Designing an antibody Fv against a cold shock domain-containing protein

This site asks a binder to accommodate long, positively charged arginine and lysine side chains alongside aromatic rings and polar backbone, much of it in loops. It belongs to a cold shock domain-containing protein from a candidate division Zixibacteria bacterium. The structures and binding effects here are all computed and would need confirming by experiment.

Target: MEFGTVTKLEKGHGYGFIQTEDKKEVFFHQRWLRYIKFRDINIGSKVVFDLQKGHRGLKALNMRFAPDDENFLKNFTPRNRK

Starting Fv: VH: EVKLQESGGGLVQPGGSLKLSCATSGFTFSDYFMYWVRQTPEKRLEWVAYISGGEGYTYYPDTVKGRFTISRDNAKNTLYLQMSRLKSEDTAMYYCARDEVEEGLDYWGQGTTVTVSS VL: DIVLTQSPSSLSASLGDTITITCHASQNVYGFLSWYQQKPGNIPKLLIYKASSLHTGVPSRFSGSGSGTGFTLTISSLQPEDIATYYCQQLWDSHSTFGGGTKLEIK

A model of the two together, with the target as the first chain:
């Protein structure tokens, strides 16, 4: 489970990009959403997701809004990153 | 109208193989996560596999990982489950289900029965 | 994997009663919990999503509450058609698991 912020969003085509804290750029598409609706995603949204390596780069699956919960952020230590 | 119909169940011996199909219609199949969920004779529900929309990234519980393969043919609007090295504990009713964003499994098929016995 | 423990495993109630069914998660699932109804001989049907939101067409006598690790399904004004087994499912973890079910009988 990875954590990041939505930095680019192409609403007309149903995709966008997430930047992680270590500056990786991760692509997401509405077809890989099951927890949240694409229309509810904005630039600046804090998200958690499953990181996948595709032939065209990094992809985000199972993206969720990060809970507004201090205890959640504690669970995102370097040891929990995959 | 959303429709899901499973097929391919039957009686099989331990160690055998079986391939299930789920024909779908009434929605844009390639946009949806799809599930295989089984219901045991004890009436417990167990997720068996799910697959993302588009390219089809797959997920499995440890109980079936390495033995079962979920796949999709977006051109035929069909979901598959290839089962190998079947065990008696795989005996169940197998459902395909559509995963509606945010909500969960909003449409289920009627199921197909898999019986694994000597 | 996250284990969901439903309580009770079965119950019997009278028409018109209000009953509650609980689902306990072994880890925080926040608000990512759905409830399903399976009537005898039928396929499962989605009732509640995101802990408390009613799925389209579900009667308002069904309600859900909870967050984190503790969740409740409440059925008020029990009707004969509410005879079913009820299942919770967590959708927070990628390994999306179900509870063991709660069988409701009316008598």
């Amino acid at each position: 489970m990875e954590f990041g912020t939505v930095t680019k969003l192409e609403k007309g085509h149903g995709y966008g990009f997430i930047q992680t804290e270590d500056k990786k750029e991760v692509f997401f598409h509405q077809r890989w959403l099951r927890y949240i609706k694409f229309r509810d995603i904005n630039i600046g949204s804090k998200v958690v997701f499953d990181l996948q390596k595709g032939h065209r780069g990094l992809k985000a699956l199972n993206m969720r809004f990060a809970p507004d919960d201090e205890n959640f952020l504690k669970n995102f230590t370097p040891r929990n990153r995959k | 109208e959303v429709k899901l119909q499973e097929s391919g169940g039957g009686l099989v011996q331990p160690g055998g193989s079986l391939k299930l199909s789920c024909a779908t219609s009434g929605f844009t199949f390639s946009d949806y996560f799809m599930y295989w969920v089984r219901q045991t004779p004890e009436k417990r529900l167990e997720w068996v596999a799910y697959i993302s929309g588009g390219e089809g990234y797959t997920y499995y519980p440890d109980t079936v990982k390495g033995r079962f393969t979920i796949s999709r043919d977006n051109a035929k609007n069909t979901l598959y489950l290839q089962m190998s090295r079947l065990k008696s504990e795989d005996t169940a009713m197998y459902y395909c289900a559509r995963d509606e964003v945010e909500e969960g499994l909003d449409y289920w098929g009627q199921g197909t029965t898999v019986t694994v016995s000597s | 994997d996250i284990v969901l423990t439903q309580s009770p495993s079965s119950l019997s109630a009278s028409l018109g009663d209000t009953i509650t069914i609980t689902c306990h998660a072994s880890q925080n699932v926040y608000g990512f919990l759905s409830w399903y109804q399976q009537k005898p001989g039928n396929i499962p049907k989605l009732l509640i999503y995101k802990a408390s939101s009613l799925h389209t067409g579900v009667p308002s006598r069904f309600s859900g509450s909870g967050s984190g690790t503790g969740f409740t399904l409440t059925i008020s004004s029990l009707q004969p058609e509410d005879i079913a087994t009820y299942y919770c499912q967590q959708l927070w973890d990628s390994h999306s698991t179900f509870g063991g079910g709660t069988k409701l009988e009316i008598k």

Numbering is sequential along each chain. Binder residues are marked VH or VL, and unmarked residues are the target's. Each mutant is made from the baseline, the best design so far, and its changes are dropped unless stated otherwise.

Mutant 1 changes V to P at VH position 101 and S to T at VL position 94. The valine lies against R34, I36 and K37, and the serine hydrogen-bonds to D50. From what the model says, the pair likely enhances binding, and it becomes the baseline. The proline meets L33, R34 and K37, VH E100 replaces VH E102 as K37's salt-bridge partner, and the threonine touches N62. Proline may brace CDR-H3, though neither change is isolated.

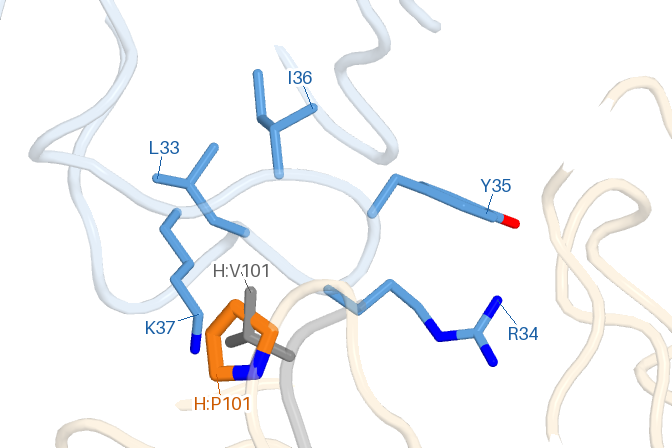
VH V to P at 101 beside L33 through K37, with the old side chain gray, the new orange and the target blue. The close-ups each come from a single predicted structure, whose polar contacts are dashed; only those that persist from model to model count as bonds in the text.

Mutant 2 changes E to D at VH position 100, which pairs with K37, and L to Q at VL position 91, which grazes R34 and Y35. Predicted binding is much weaker, with no reliable placement of the Fv. Shorter reach or added polarity could be responsible.

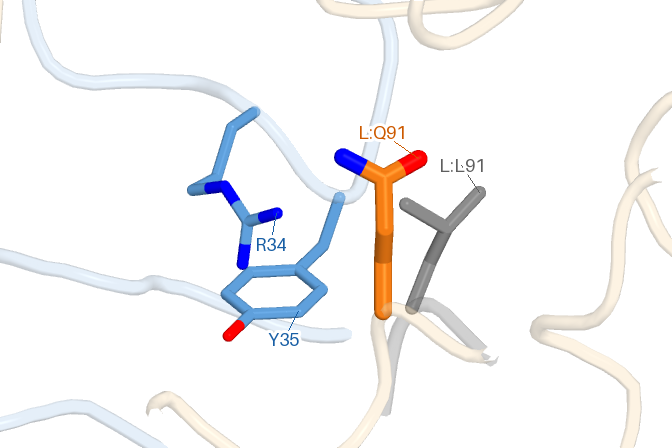
VL L to Q at 91 near R34 and Y35, overlaid on the baseline pose.

Mutant 3 changes S to V at VH position 52, in light contact with R31 and W32. Computed binding strength seems far lower than the baseline's. No convincing complex emerges, but a branched side chain might crowd this spot.

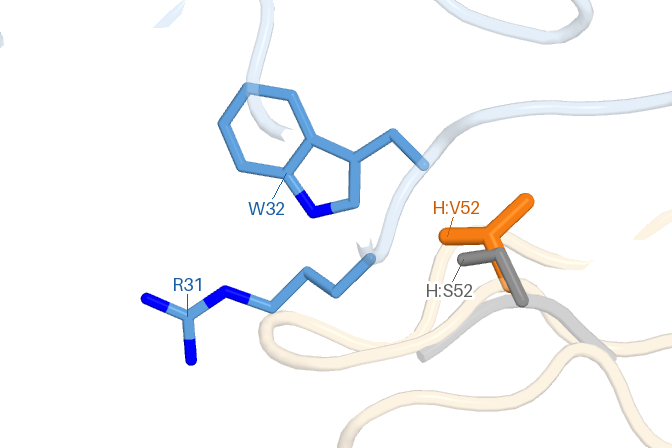
VH S to V at 52 beside R31 and W32.

Mutant 4 changes Y to L at VH position 59, where tyrosine hydrogen-bonds to N62. For predicted binding, this is strongly detrimental. Leucine makes no lasting contact, presumably because it is shorter and lacks the hydroxyl.

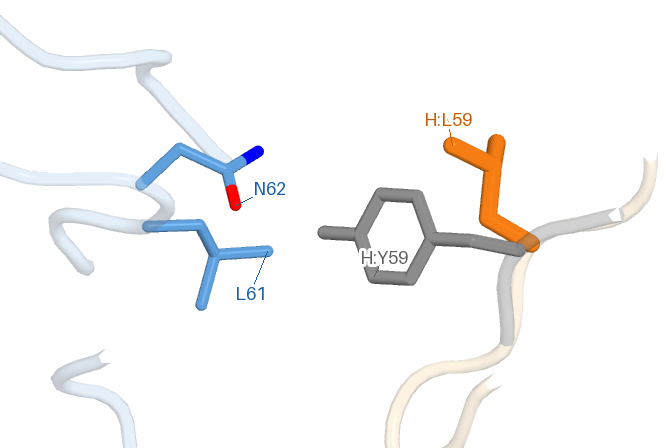
VH Y to L at 59 beside L61 and N62.

Mutant 5 changes Y to R at VH position 50, which rests on R34, and L to I at VL position 91, which skims R34 and Y35. In the model, this form performs far worse than the baseline and docks uncertainly. Repulsion from R34 is plausible, though the isoleucine may contribute.

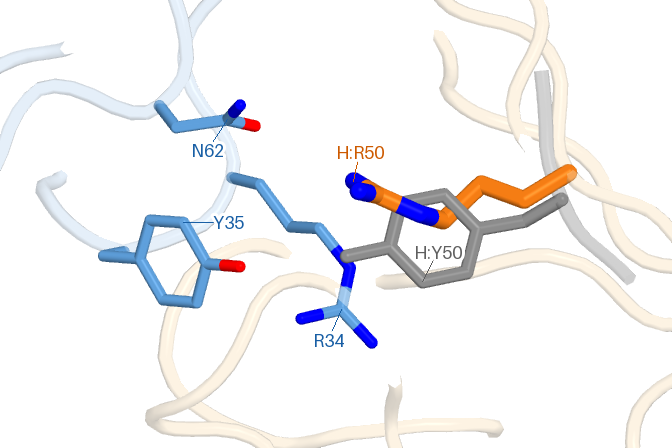
VH Y to R at 50 with R34, Y35 and N62.

Mutant 6 changes F to M at VL position 32, which sits against Y35. The change boosts predicted affinity and joins the baseline. Methionine touches the same residue, so the contacts do not explain the gain; its flexibility may allow a better fit.

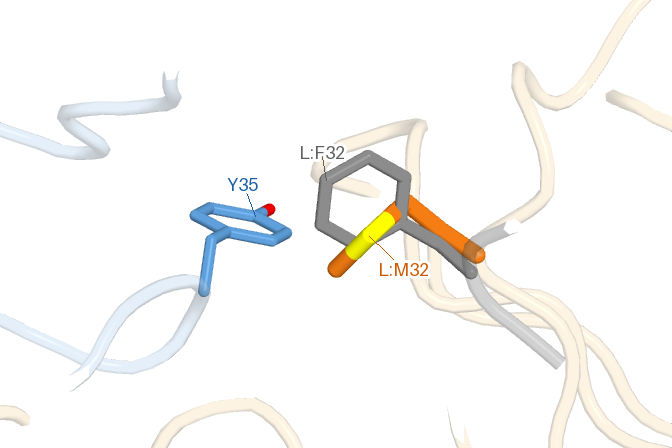
VL F to M at 32 beside the target's Y35.

Mutant 7 changes Y to F at VH position 57 and H to P at VL position 95. The tyrosine contacts W32, Q52 and L61 and hydrogen-bonds to K59, while the histidine has no consistent partner. The model suggests these likely have little effect on binding. Phenylalanine keeps the ring contacts without the hydrogen bond, proline stays unengaged, and gains and losses elsewhere may cancel.

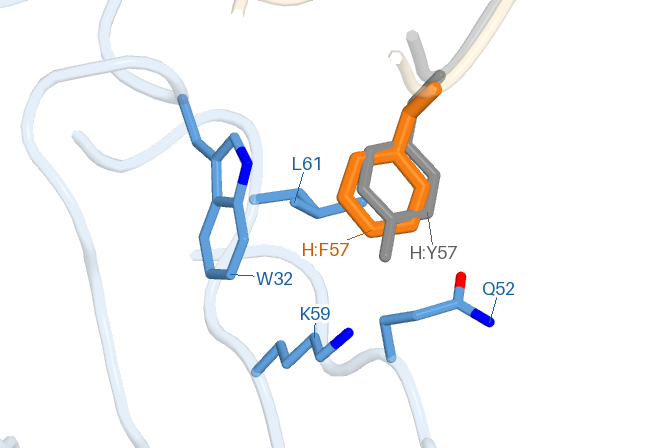
VH Y to F at 57 among W32, Q52, K59 and L61.

Mutant 8 changes only Y to F at VH position 57, removing the hydroxyl that reaches K59. Modelled binding is about the same. The ring still meets W32, Q52 and L61, suggesting that the hydrogen bond adds little.

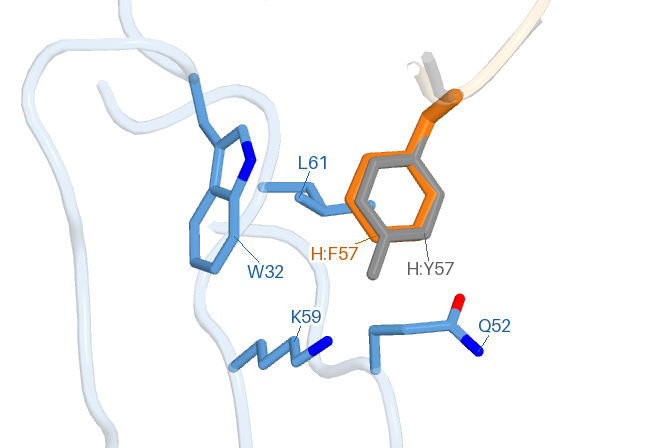
VH Y to F at 57 with W32, Q52, K59 and L61.

Mutant 9 changes E to T at VH position 100, K37's partner, and Y to N at VL position 30, which covers P67, D69 and F72. Predicted binding strength falls far below the baseline's, and the pose is unresolved. Losing either the charge or the aromatic surface could explain it.

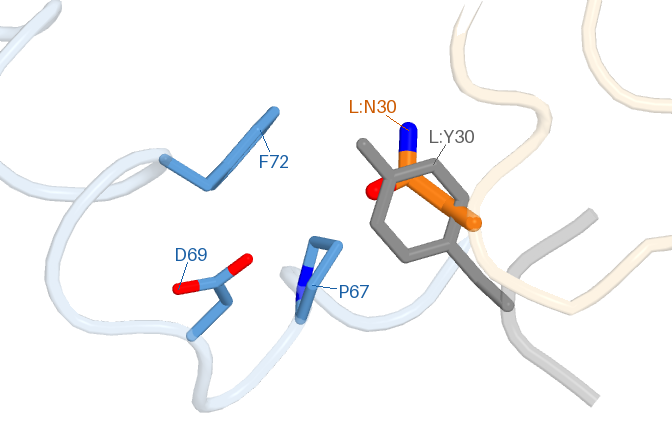
VL Y to N at 30 near P67, D69 and F72.

Mutant 10 changes F to Y at VH position 33, which lies across W32, L33 and R34, and Y to F at VH position 50, against R34. For computed binding, the combination is highly detrimental. With no trustworthy structure, the added and removed hydroxyls cannot be judged separately.

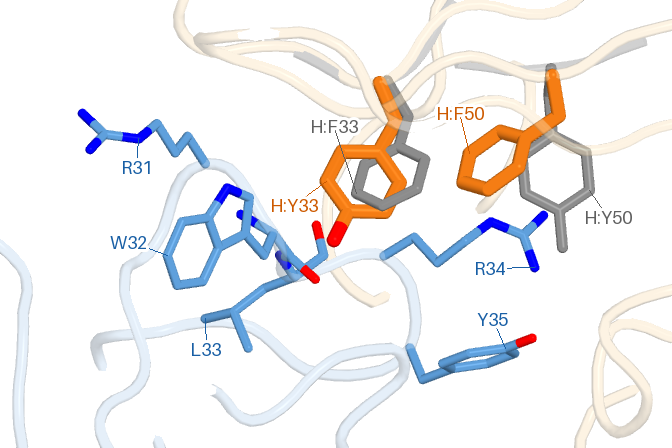
VH F to Y at 33 and Y to F at 50 beside R31 through Y35, overlaid on the baseline pose.

Mutant 11 changes Y to V at VH position 35, which touches and hydrogen-bonds to R34, and S to R at VH position 52, which brushes R31 and W32. This form is predicted to perform far worse, without a settled pose. Crowding at VH 52 would fit mutant 3, but losing the tyrosine could matter as much.

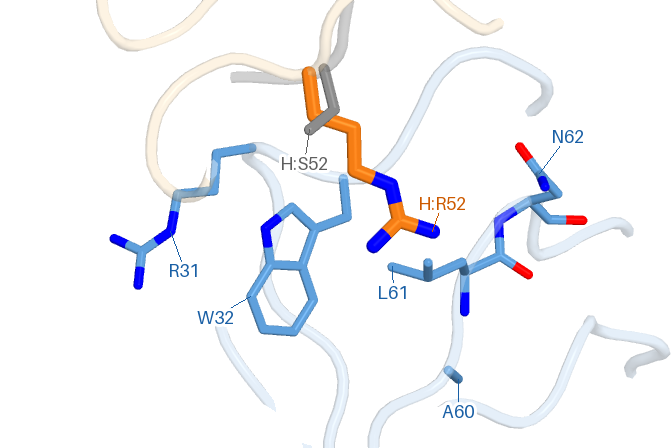
VH S to R at 52 near R31, W32 and A60 through N62, overlaid on the baseline pose.

Mutant 12 changes D to Q at VH position 99, salt-bridged to R34, and P to D at VH position 101, against L33, R34 and K37. The pair severely compromises predicted affinity. Glutamine bonds to R34's backbone and aspartate pairs with K37, but VH E102 loses its backbone bond to R34 and VH E103 its bridge to K37. The loop probably sits less well.

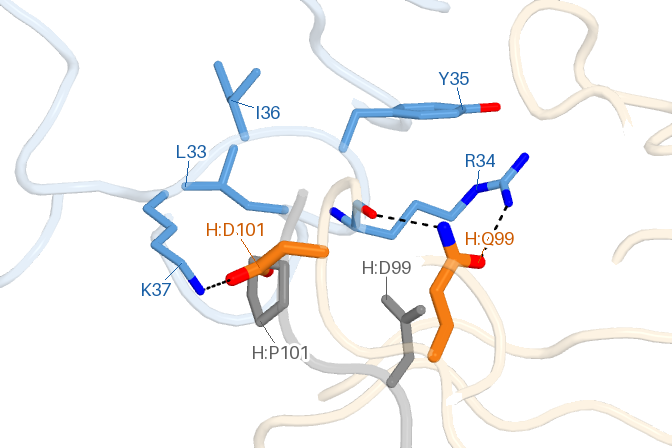
VH D to Q at 99 and P to D at 101 beside L33 through K37.

Mutant 13 changes Y to R at VH position 59, bonded to N62, and S to Y at VL position 96, which just reaches R34. By the model's account, this likely diminishes binding. The new tyrosine leans on R34, but arginine only grazes D50 and N62. As in mutant 4, losing the hold on N62 is a possible cause.

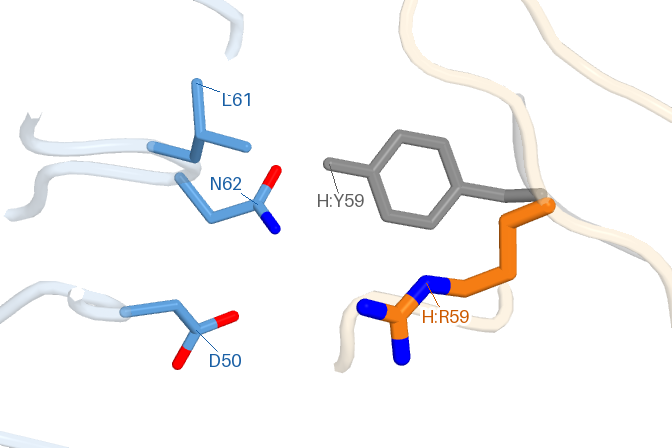
VH Y to R at 59 with D50, L61 and N62.

Mutant 14 changes E to Q at VH position 103, salt-bridged to K37, and S to A at VL position 96, at the edge of R34. Binding is expected to be weaker. Glutamine scarcely meets K37 while alanine behaves like serine, so the lost charge is the likelier culprit.

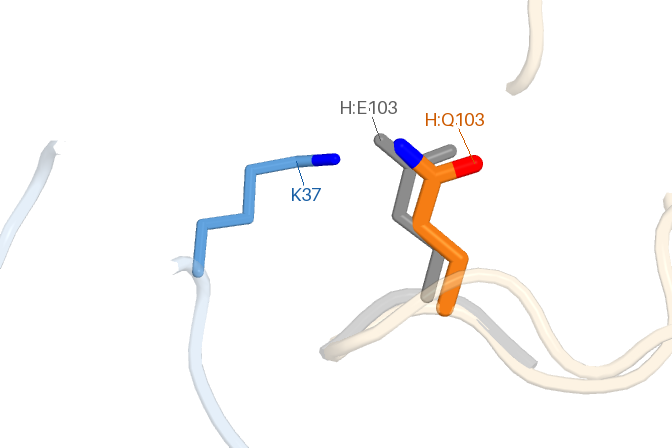
VH E to Q at 103 beside K37.

Mutant 15 changes E to A at VH position 102 and D to G at VL position 93. The glutamate shares a backbone bond with R34, touches I36 and lies near D40; the aspartate brushes R34, Y35 and R64. Computed binding strength seems higher, and both changes enter the baseline. Alanine keeps the R34 and I36 contacts, glycine's backbone bonds to Y35, and VL T94 bonds to R64. Relieved repulsion from D40 and a more flexible CDR-L3 may each help.

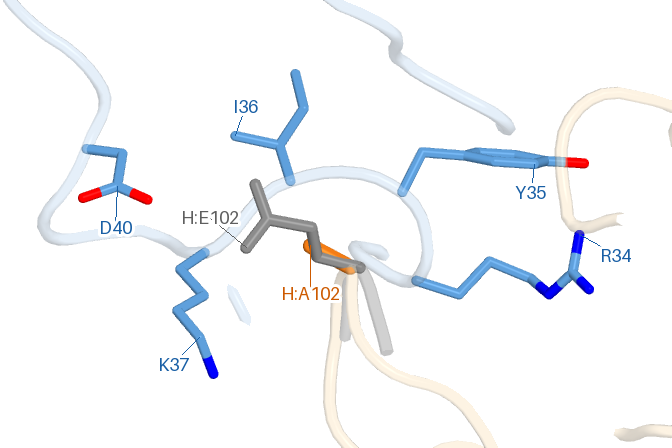
VH E to A at 102 with R34 through K37 and D40.

Mutant 16 changes G to Y at VL position 31, which has no regular contact, and M back to F at VL position 32, against Y35. For modelled binding, this is detrimental. The tyrosine reaches F72, N75 and F76, but VL W92 loses P67 and F72. That trade may hurt, as may undoing mutant 6.

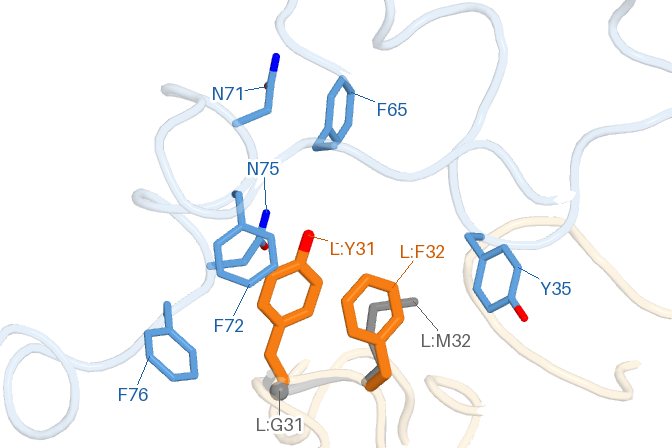
VL G to Y at 31 and M to F at 32 near Y35, F72, N75 and F76, with the baseline overlaid on the new pose.

Mutant 17 changes F to Y at VH position 33, against W32 through R34, and P to R at VH position 101, against L33, R34 and K37. This form performs far worse in the prediction. Tyrosine bonds to W32 and N62, but arginine makes only glancing contacts and VH E100 loses K37. Positive charge probably suits this basic stretch poorly, and proline's rigidity may again be missed.

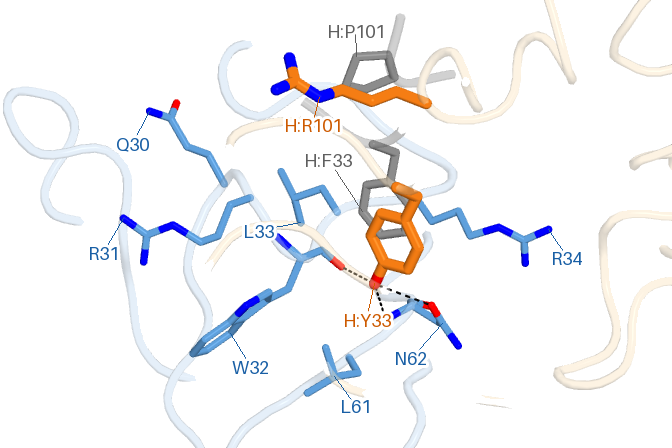
VH F to Y at 33 and P to R at 101 with Q30 through R34, L61 and N62.

Mutant 18 changes F to Y at VH position 33, against W32 through R34, and D to W at VH position 99, now only grazing R34. The pair compromises predicted affinity. Tyrosine and tryptophan bond to the backbones of W32 and R34 respectively, while VL T94 loses R64. These contacts offer no clear explanation.

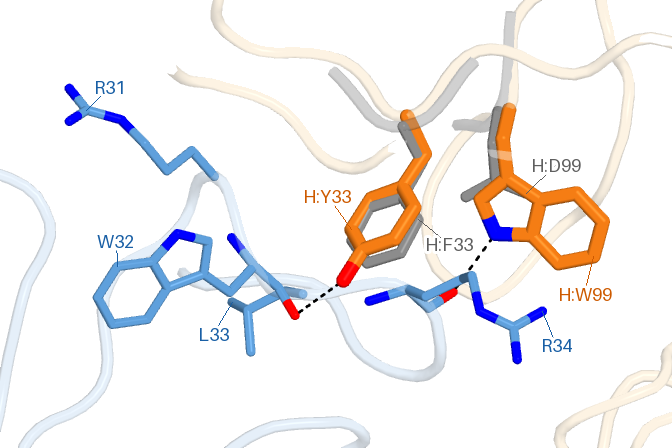
VH F to Y at 33 and D to W at 99 beside R31 through R34.

The best design is mutant 15, carrying VH P101 and A102 with VL M32, G93 and T94. It is predicted to bind far better than the start, with moderate confidence in the interface.

Final Fv: VH: EVKLQESGGGLVQPGGSLKLSCATSGFTFSDYFMYWVRQTPEKRLEWVAYISGGEGYTYYPDTVKGRFTISRDNAKNTLYLQMSRLKSEDTAMYYCARDEPAEGLDYWGQGTTVTVSS VL: DIVLTQSPSSLSASLGDTITITCHASQNVYGMLSWYQQKPGNIPKLLIYKASSLHTGVPSRFSGSGSGTGFTLTISSLQPEDIATYYCQQLWGTHSTFGGGTKLEIK

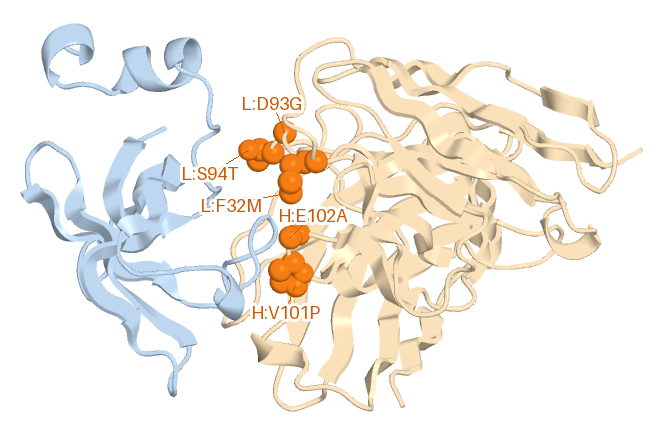
The final complex, with the target pale blue, the binder pale orange and the changed side chains as orange spheres.

The predictions favor a binder built around R31 through K37. Aromatic rings at VH 33, 35 and 50 surround R34, glutamates at VH 100 and 103 pair with K37, and proline at VH 101 and a small neutral residue at VH 102 hold this stretch through backbone bonds. VH 59 prefers tyrosine for N62, whereas VH 57 accepts tyrosine or phenylalanine. VL Y30 and VL W92 cover P67 and F72, while methionine at VL 32 and the glycine backbone at VL 93 engage Y35.

The predictions argue against enlarging VH S52 or replacing VH Y59. More tentatively, since the evidence comes from paired changes, they disfavor an acid near D40, arginine near R34, tyrosine at VH 33 and giving up either glutamate that holds K37.